Designing a small binder for a GCN5-related N-acetyltransferase

This site asks a binder to satisfy exposed backbone along the target's strands, cover oily side chains and accommodate charges of both signs. The target is a GCN5-related N-acetyltransferase from Fimbriimonas ginsengisoli. Every structure and outcome here is computed, and nothing rests on binding measurements.

Target: MVEGDDPRVIGYYTLSAGGVIFENLPDEVRRKLPRYPMPVAHLGRMAVDKDFQGRGYGALLLLDALKRALAVSADMAIAGVEVRAKSPSVKAFYARYGFIELLDDHLHMYLPIDTIRALS

Starting 91-residue binder: QVIRIEIKLGEDFAQIEIELDDDVFVFLFTRTKNKKKLVEAALEMLRKLGGRSNDRIEVFGAELDEEFLRELEEVAEEVEEEEEEEEEEEF

Predicted complex (target, then binder):
Amino acid sequence: MVEGDDPRVIGYYTLSAGGVIFENLPDEVRRKLPRYPMPVAHLGRMAVDKDFQGRGYGALLLLDALKRALAVSADMAIAGVEVRAKSPSVKAFYARYGFIELLDDHLHMYLPIDTIRALS
Amino acid sequence: QVIRIEIKLGEDFAQIEIELDDDVFVFLFTRTKNKKKLVEAALEMLRKLGGRSNDRIEVFGAELDEEFLRELEEVAEEVEEEEEEEEEEEF
Repeated sequence: MVEGDDPRVIGYYTLSAGGVIFENLPDEVRRKLPRYPMPVAHLGRMAVDKDFQGRGYGALLLLDALKRALAVSADMAIAGVEVRAKSPSVKAFYARYGFIELLDDHLHMYLPIDTIRALS
Repeated sequence: QVIRIEIKLGEDFAQIEIELDDDVFVFLFTRTKNKKKLVEAALEMLRKLGGRSNDRIEVFGAELDEEFLRELEEVAEEVEEEEEEEEEEEF
């Protein structure tokens, strides 16, 4: 491929319905929420092709996913977005956007919908 | 049984949305806006994420024409299993 049309996928992510157990929320988040299971958007696999790494596409994918979750929240009550970071080093990436660790697993992270709304 | 694929063309990227059986939605980003390559990318992603080769596939989006839709049937029938190399930065 000289110049022009590049057929490679830059990256992708998945979204699905998920839930967070109230007891897994840190105290500062829990005080604002009802005491029963909370529907969330599950940000599943998110990946950037190796040829596109280091160019900010991870952030682009994440922000696109958060925008979609916010749009869903206008029609259905969801408490936020959950993700399972691939590794401890990836947690810093999510933490930059306000994701916090859940109490069940240090790689299980959550971003409240009110925080997502403030980012937009 | 019916897998829906929607193609959206933007200024900088094309975006492919795929609805899988279990209400999982996949969002792909590409720089190419070539319709055949976009469909090929969607089909490869389906194989990667567990789509079935015998499912019906409906493709939507602006700028689809009948000639291309007929070529799509040929591409879908040529589905081959390939070893998957995950050379990706995973988050």

Each mutant is compared with the parent, the best design so far. Mutated residues are always the binder's.

A mutant has glutamine in place of Glu17, which salt-bridges the target's Arg68, and methionine in place of Phe25, whose backbone bonds to the target's Leu15. What would you expect this to do to binding? Probably nothing, by prediction. The bridge goes, but the backbone bond survives, as it needs no particular side chain.

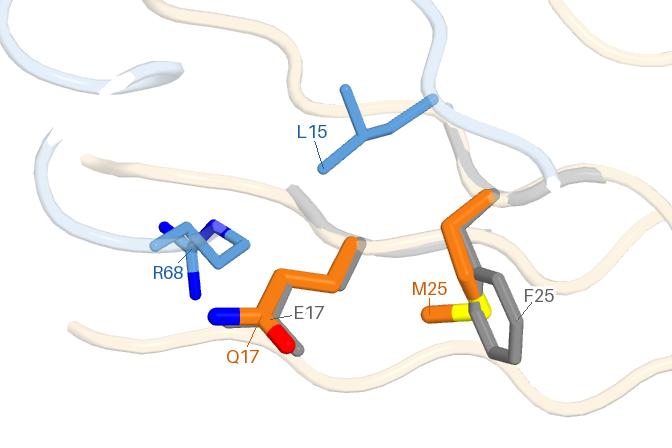
Methionine at binder position 25 and glutamine at 17 with target Leu15 and Arg68, with old side chains gray, new ones orange and target residues blue. Each close-up shows one of several predicted models, with close polar atoms joined by dashes; the text follows the consensus of the predictions, so the two can differ.

Val26 rests on the target's Thr14, and Lys48 lies near its like-charged Arg45. Should tryptophan and glutamate in their respective places be avoided? As a pair, yes: predicted binding drops. Trp26 adds contact with the target's Tyr12 and Arg45, while Glu48 finds no steady partner. The ring may crowd the site, but neither mutation is tested alone.

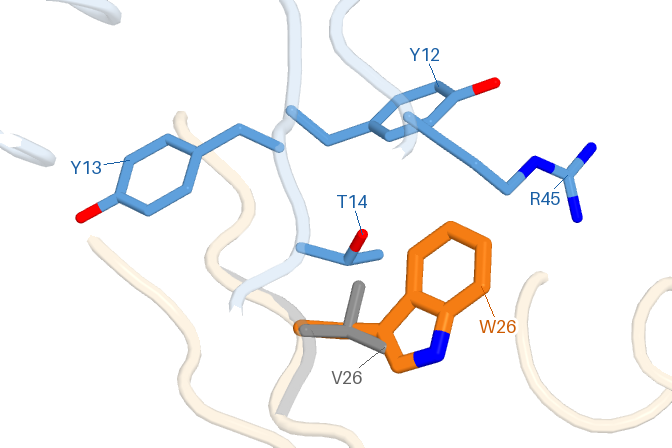
Tryptophan at binder position 26 with target Tyr12, Thr14 and Arg45.

Take glutamate in place of Phe25, backbone-bonded to the target's Leu15, and threonine in place of Leu28, which lies against its Tyr12. Is the effect on affinity positive, negative or null? Null, as modelled. Glu25 bonds to the target's Thr14, and Thr28 pairs with its Ile10 and Gly11. The binder's strand slips by one residue, apparently trading equivalent bonds.

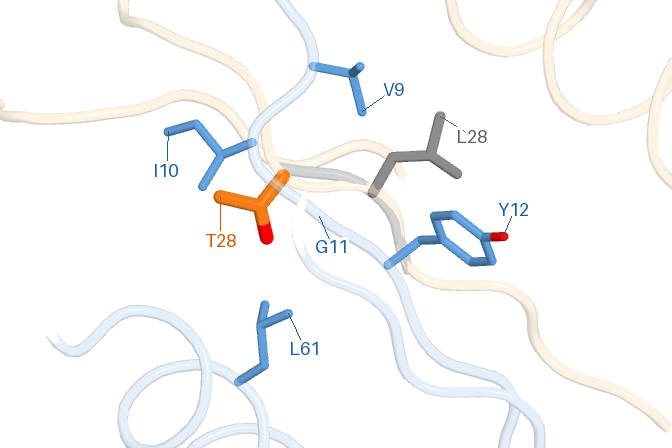
Threonine at binder position 28 with target Ile10, Gly11 and Tyr12.

Glu90 bridges the target's Arg45 and Lys86, while Phe91 nestles among its Met46, Val48, Gly58, Val90, Phe93 and Tyr94. Alanine and tyrosine in their places: keep or toss? Either, since predicted binding holds. Tyr91 fills the same pocket, and the lost bridges seem dispensable.

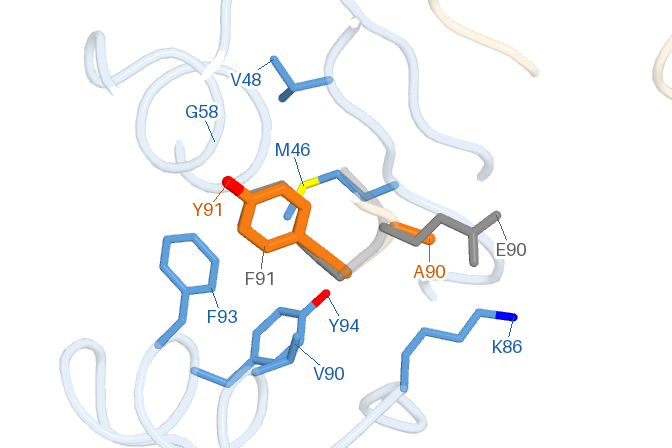
Tyrosine at binder position 91 and alanine at 90 with target Met46, Lys86, Phe93 and Tyr94.

Another mutant has arginine in place of Glu86, a salt-bridge partner of the target's Arg45, and isoleucine in place of the pocket-filling Phe91. Is it affinity-enhancing, affinity-reducing or neutral? Neutral, in the prediction. Arg86 bridges the target's Asp49 and Asp51, although near its Arg8. Ile91 reaches less of the pocket, but perhaps enough.

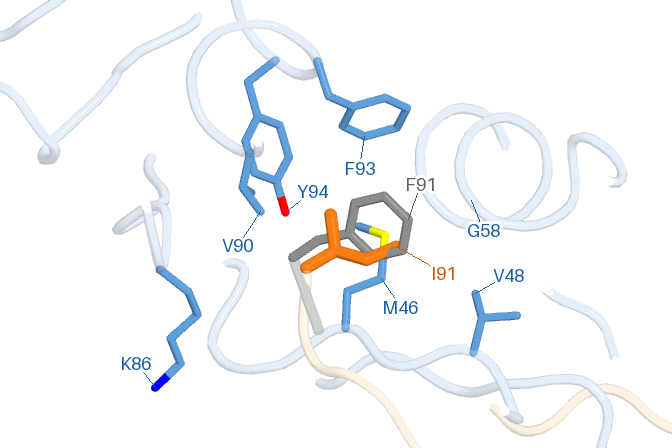
Isoleucine at binder position 91 with target Met46, Val90, Phe93 and Tyr94.

Phe29 touches the target's Tyr13, Leu60, Leu61 and Asp64. What might tyrosine in its place do, alongside proline in place of Glu86, which bridges the target's Arg45? The predicted strength hardly moves. Tyr29 leaves the target's Tyr13 and Leu60 but hydrogen-bonds to Asp64, possibly an even exchange. Pro86 forfeits the bridge.

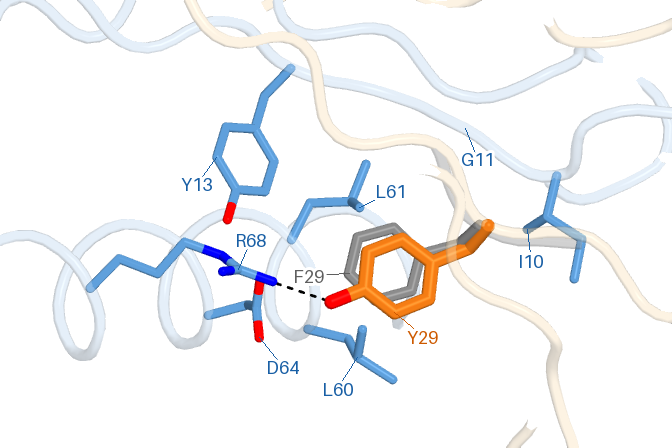
Tyrosine at binder position 29 with target Tyr13, Leu60, Leu61 and Asp64.

Lys37 bridges the target's Asp5, and Glu87 its Lys50. Should arginine and methionine in their places be avoided? Not necessarily, as they are predicted to be neutral. Arg37 preserves its bridge. Met87 keeps backbone bonding and packing with the target's Lys50, which may matter more than charge.

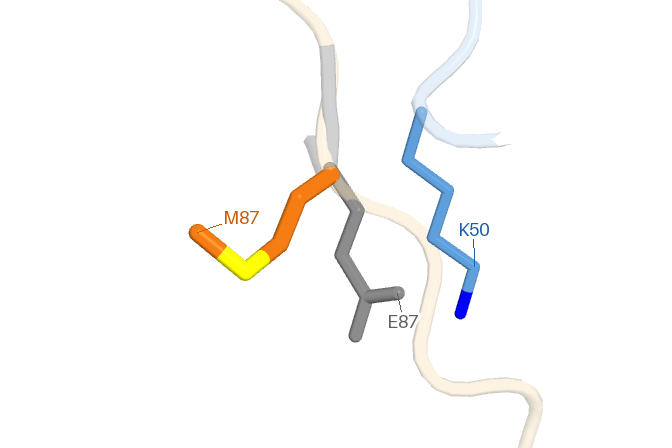
Methionine at binder position 87 with target Lys50.

Consider arginine in place of Glu89, which meets the target's Val48 and Gln53, and aspartate in place of Glu90, which bridges its Arg45 and Lys86. Is the effect positive, negative or null? The computed effect is null. Asp90 keeps only the Arg45 bridge. Arg89 retains the old contacts, probably because the bond to Val48 uses backbone.

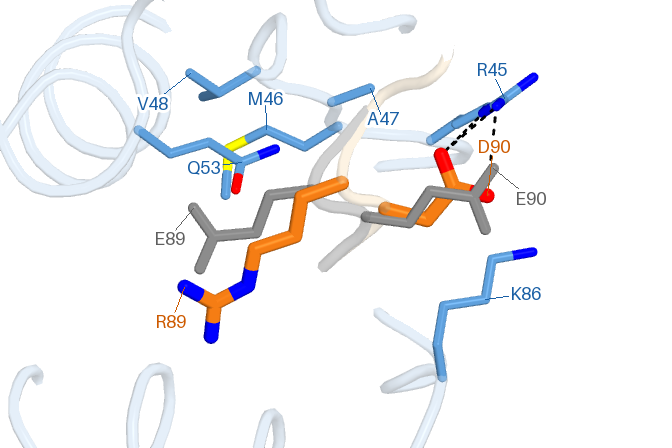
Aspartate at binder position 90 and arginine at 89 with target Arg45, Val48, Gln53 and Lys86.

Val24 touches the target's Thr14, and Phe27 covers its Tyr13, Leu15 and Arg68. Tyrosine and valine in their places: keep or toss? Either, with no predicted change. Val27 holds only the target's Tyr13, while Tyr24 adds its Ser16, perhaps compensating.

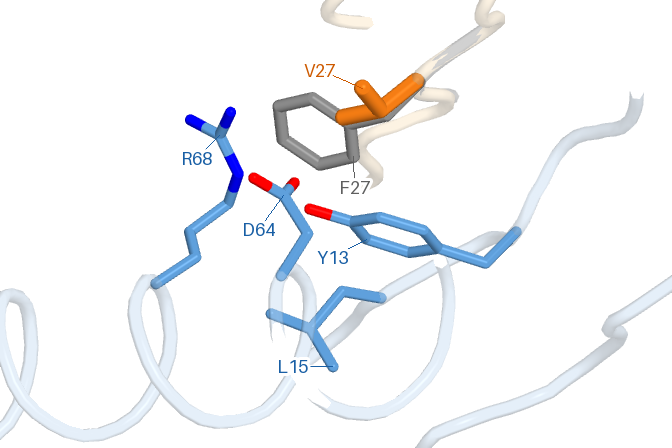
Valine at binder position 27 with target Tyr13, Leu15 and Arg68.

Now glutamate stands in place of Ala41, which grazes the target's Val9, and glycine in place of Phe91, the pocket residue. How would you classify this mutant? Affinity-reducing, by prediction. Glu41 gains a bridge to the target's Arg8, but Gly91 makes no lasting contact. The emptied hydrophobic pocket is the likelier cause, though the mutations come together.

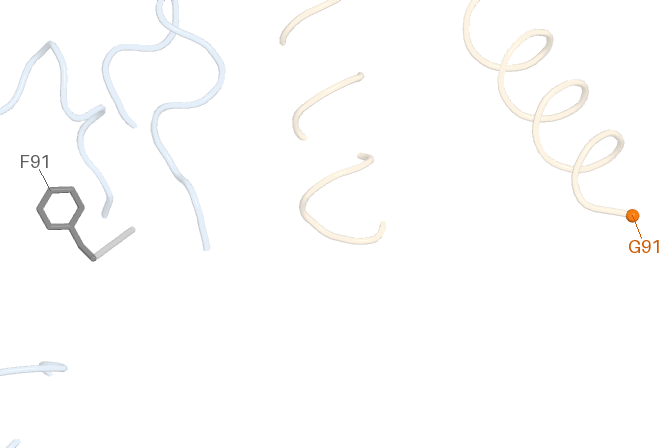
Glycine at binder position 91, with the old binder overlaid on the new pose and no target residue near enough to draw.

Asn34 brushes the target's Asp5, and Glu86 bridges its Arg45. What would you expect from serine and arginine in their places? Probably no change in modelled binding. Ser34 stays peripheral, and Arg86 again finds the target's Asp49 and Asp51. Either charge seems able to find a partner here.

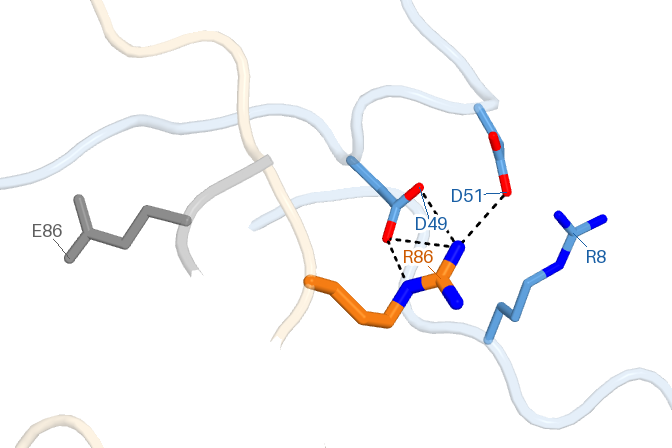
Arginine at binder position 86 with target Arg8, Asp49 and Asp51, with the old binder overlaid on the new pose.

Phe25 bonds to the target's Leu15, and Phe27 covers its Tyr13, Leu15 and Arg68. Should leucine and isoleucine in their places be avoided? Not necessarily, for predicted binding is similar. Both keep their backbone bonds and touch the target's Arg68, suggesting that rings are optional here.

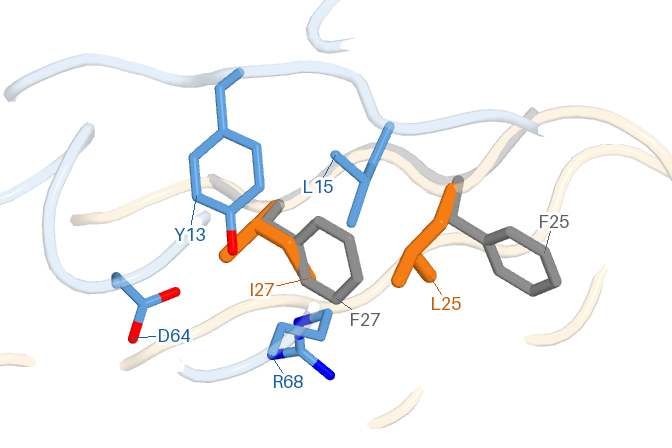
Isoleucine at binder position 27 and leucine at 25 with target Tyr13, Leu15 and Arg68.

Take asparagine in place of Asp23, which skims the target's Leu15 and Ser16, and methionine in place of Ala76, which has no steady target contact. Is the effect positive, negative or null? Positive, as predicted, and this mutant becomes the parent. Neither residue gains contacts, but the binder's strand shifts: Val24 takes over Phe25's bond to the target's Leu15 and touches its Arg68. An earlier, similar slip was neutral, so the gain is not fully explained.

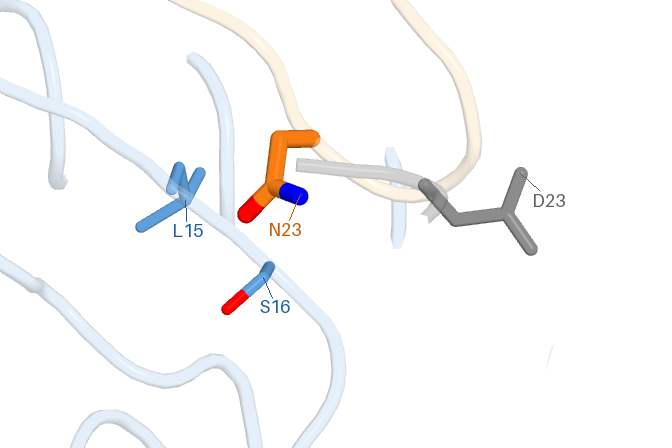
Asparagine at binder position 23 with target Leu15 and Ser16.

In this parent, Phe13 rests on the target's Leu60, and Glu89 meets its Val48 and Gln53. Tryptophan in place of both: keep or toss? Toss, because predicted binding worsens. Trp13 adds the target's Ile10 and Tyr57, and Trp89 its Val90, yet the binder's strand slides back to its earlier pairing. The extra bulk may disfavor the parent's alignment.

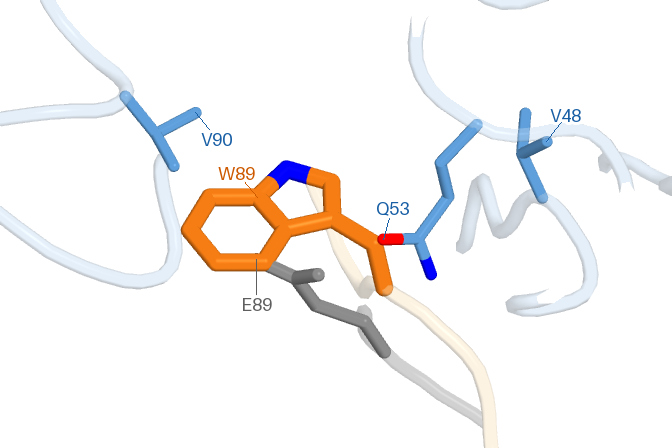
Tryptophan at binder position 89 with target Val48, Gln53 and Val90.

Thr30 hydrogen-bonds to the backbone of the target's Arg8 and touches its Ile10 and Phe52, while Leu38 lies on its Pro7. With histidine and valine in their places, how would you classify the mutant? Strongly affinity-reducing, in the model. Val38 still reaches Pro7. His30 keeps the backbone-to-backbone bond but loses the side-chain bond and packing with Arg8. Threonine's small hydroxyl may be what fits, although valine could share the blame.

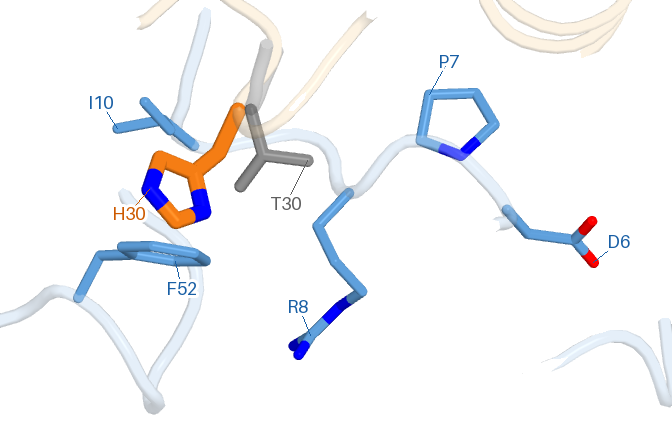
Histidine at binder position 30 with target Arg8, Ile10 and Phe52.

Leu49 leans on the target's Tyr12, and Glu89 meets its Val48 and Gln53. What would valine and asparagine in their places do? Probably weaken binding, the prediction says. Asn89 gains a hydrogen bond to Gln53, but the shorter Val49 loses Tyr12, and the binder's strand again slides back. That lost packing may contribute.

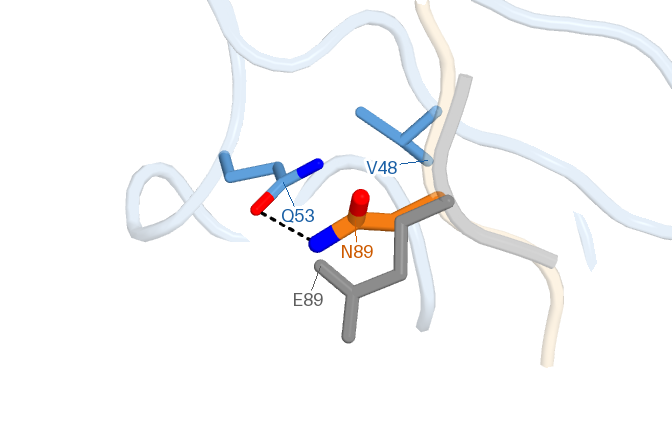
Asparagine at binder position 89 with target Val48 and Gln53.

Phe13 touches the target's Leu60, and Thr32 bonds to the backbone of its Gly4 and Asp5. Should tyrosine and glutamine in their places be avoided? No, they boost predicted binding, and this mutant becomes the parent. The binder's Tyr13 still touches Leu60, while Gln32 keeps the Asp5 bond and lets go of Gly4. These contacts do not explain the gain.

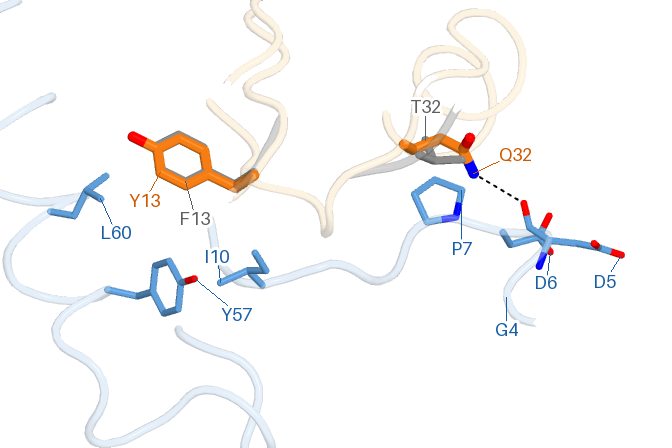
Glutamine at binder position 32 and tyrosine at 13 with target Gly4, Asp5, Pro7 and Leu60.

Neither Asp12 nor Glu73 touches the target steadily. With glycine and arginine in their places, is the effect positive, negative or null? Negative, as computed. Gly12 only grazes the target's Ile10 and Tyr57, Arg73 stays clear, and the binder's Phe91 loses its backbone bond to the target's Lys86. A looser loop is one possible cause.

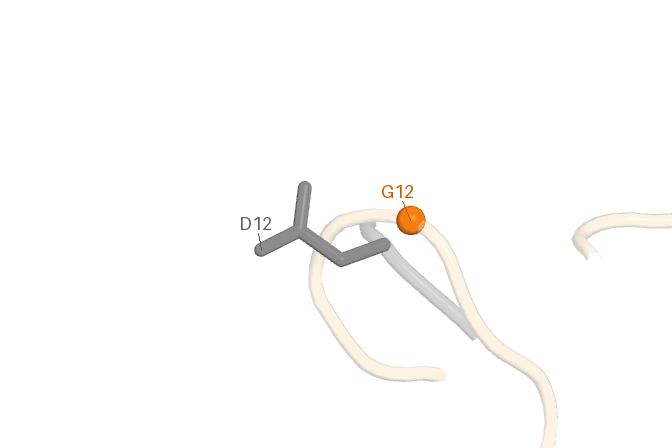
Glycine at binder position 12, with no target residue near enough to draw.

The best design carries tyrosine in place of Phe13, asparagine in place of Asp23, glutamine in place of Thr32 and methionine in place of Ala76. It is predicted to bind far better than the start, with a confidently modelled interface.

Final binder: QVIRIEIKLGEDYAQIEIELDDNVFVFLFTRQKNKKKLVEAALEMLRKLGGRSNDRIEVFGAELDEEFLRELEEVMEEVEEEEEEEEEEEF

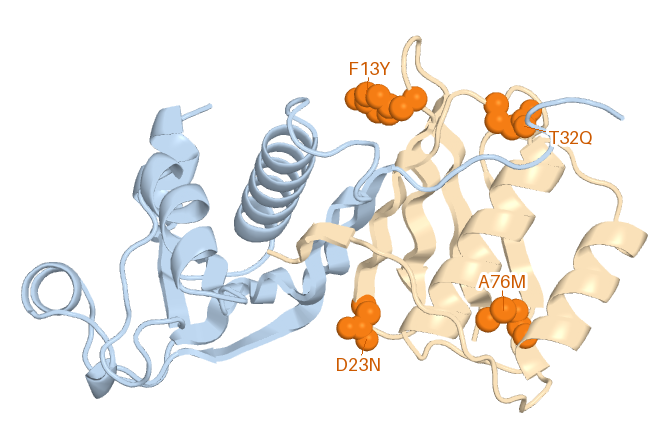
The final complex, with the target pale blue, the binder pale orange and side chains that differ from the start as orange spheres.

The predictions favor a binder that pairs backbone with two stretches of this target. Binder Val24, Val26, Leu28 and Thr30 run along the target from Leu15 to Arg8, and binder residues 87, 89 and 91 meet its Lys50, Val48 and Met46. They also favor threonine at 30, a leucine-sized group at 49 against the target's Tyr12, phenylalanine or tyrosine at 13 against its Leu60, and a substantial hydrophobic side chain at 91. Individual salt bridges appear negotiable.

On the evidence of paired mutations, the predictions disfavor glycine at 12 or 91, histidine at 30, valine at 49 and tryptophan at 13, 26 or 89. Extra contacts alone do not ensure better predicted binding.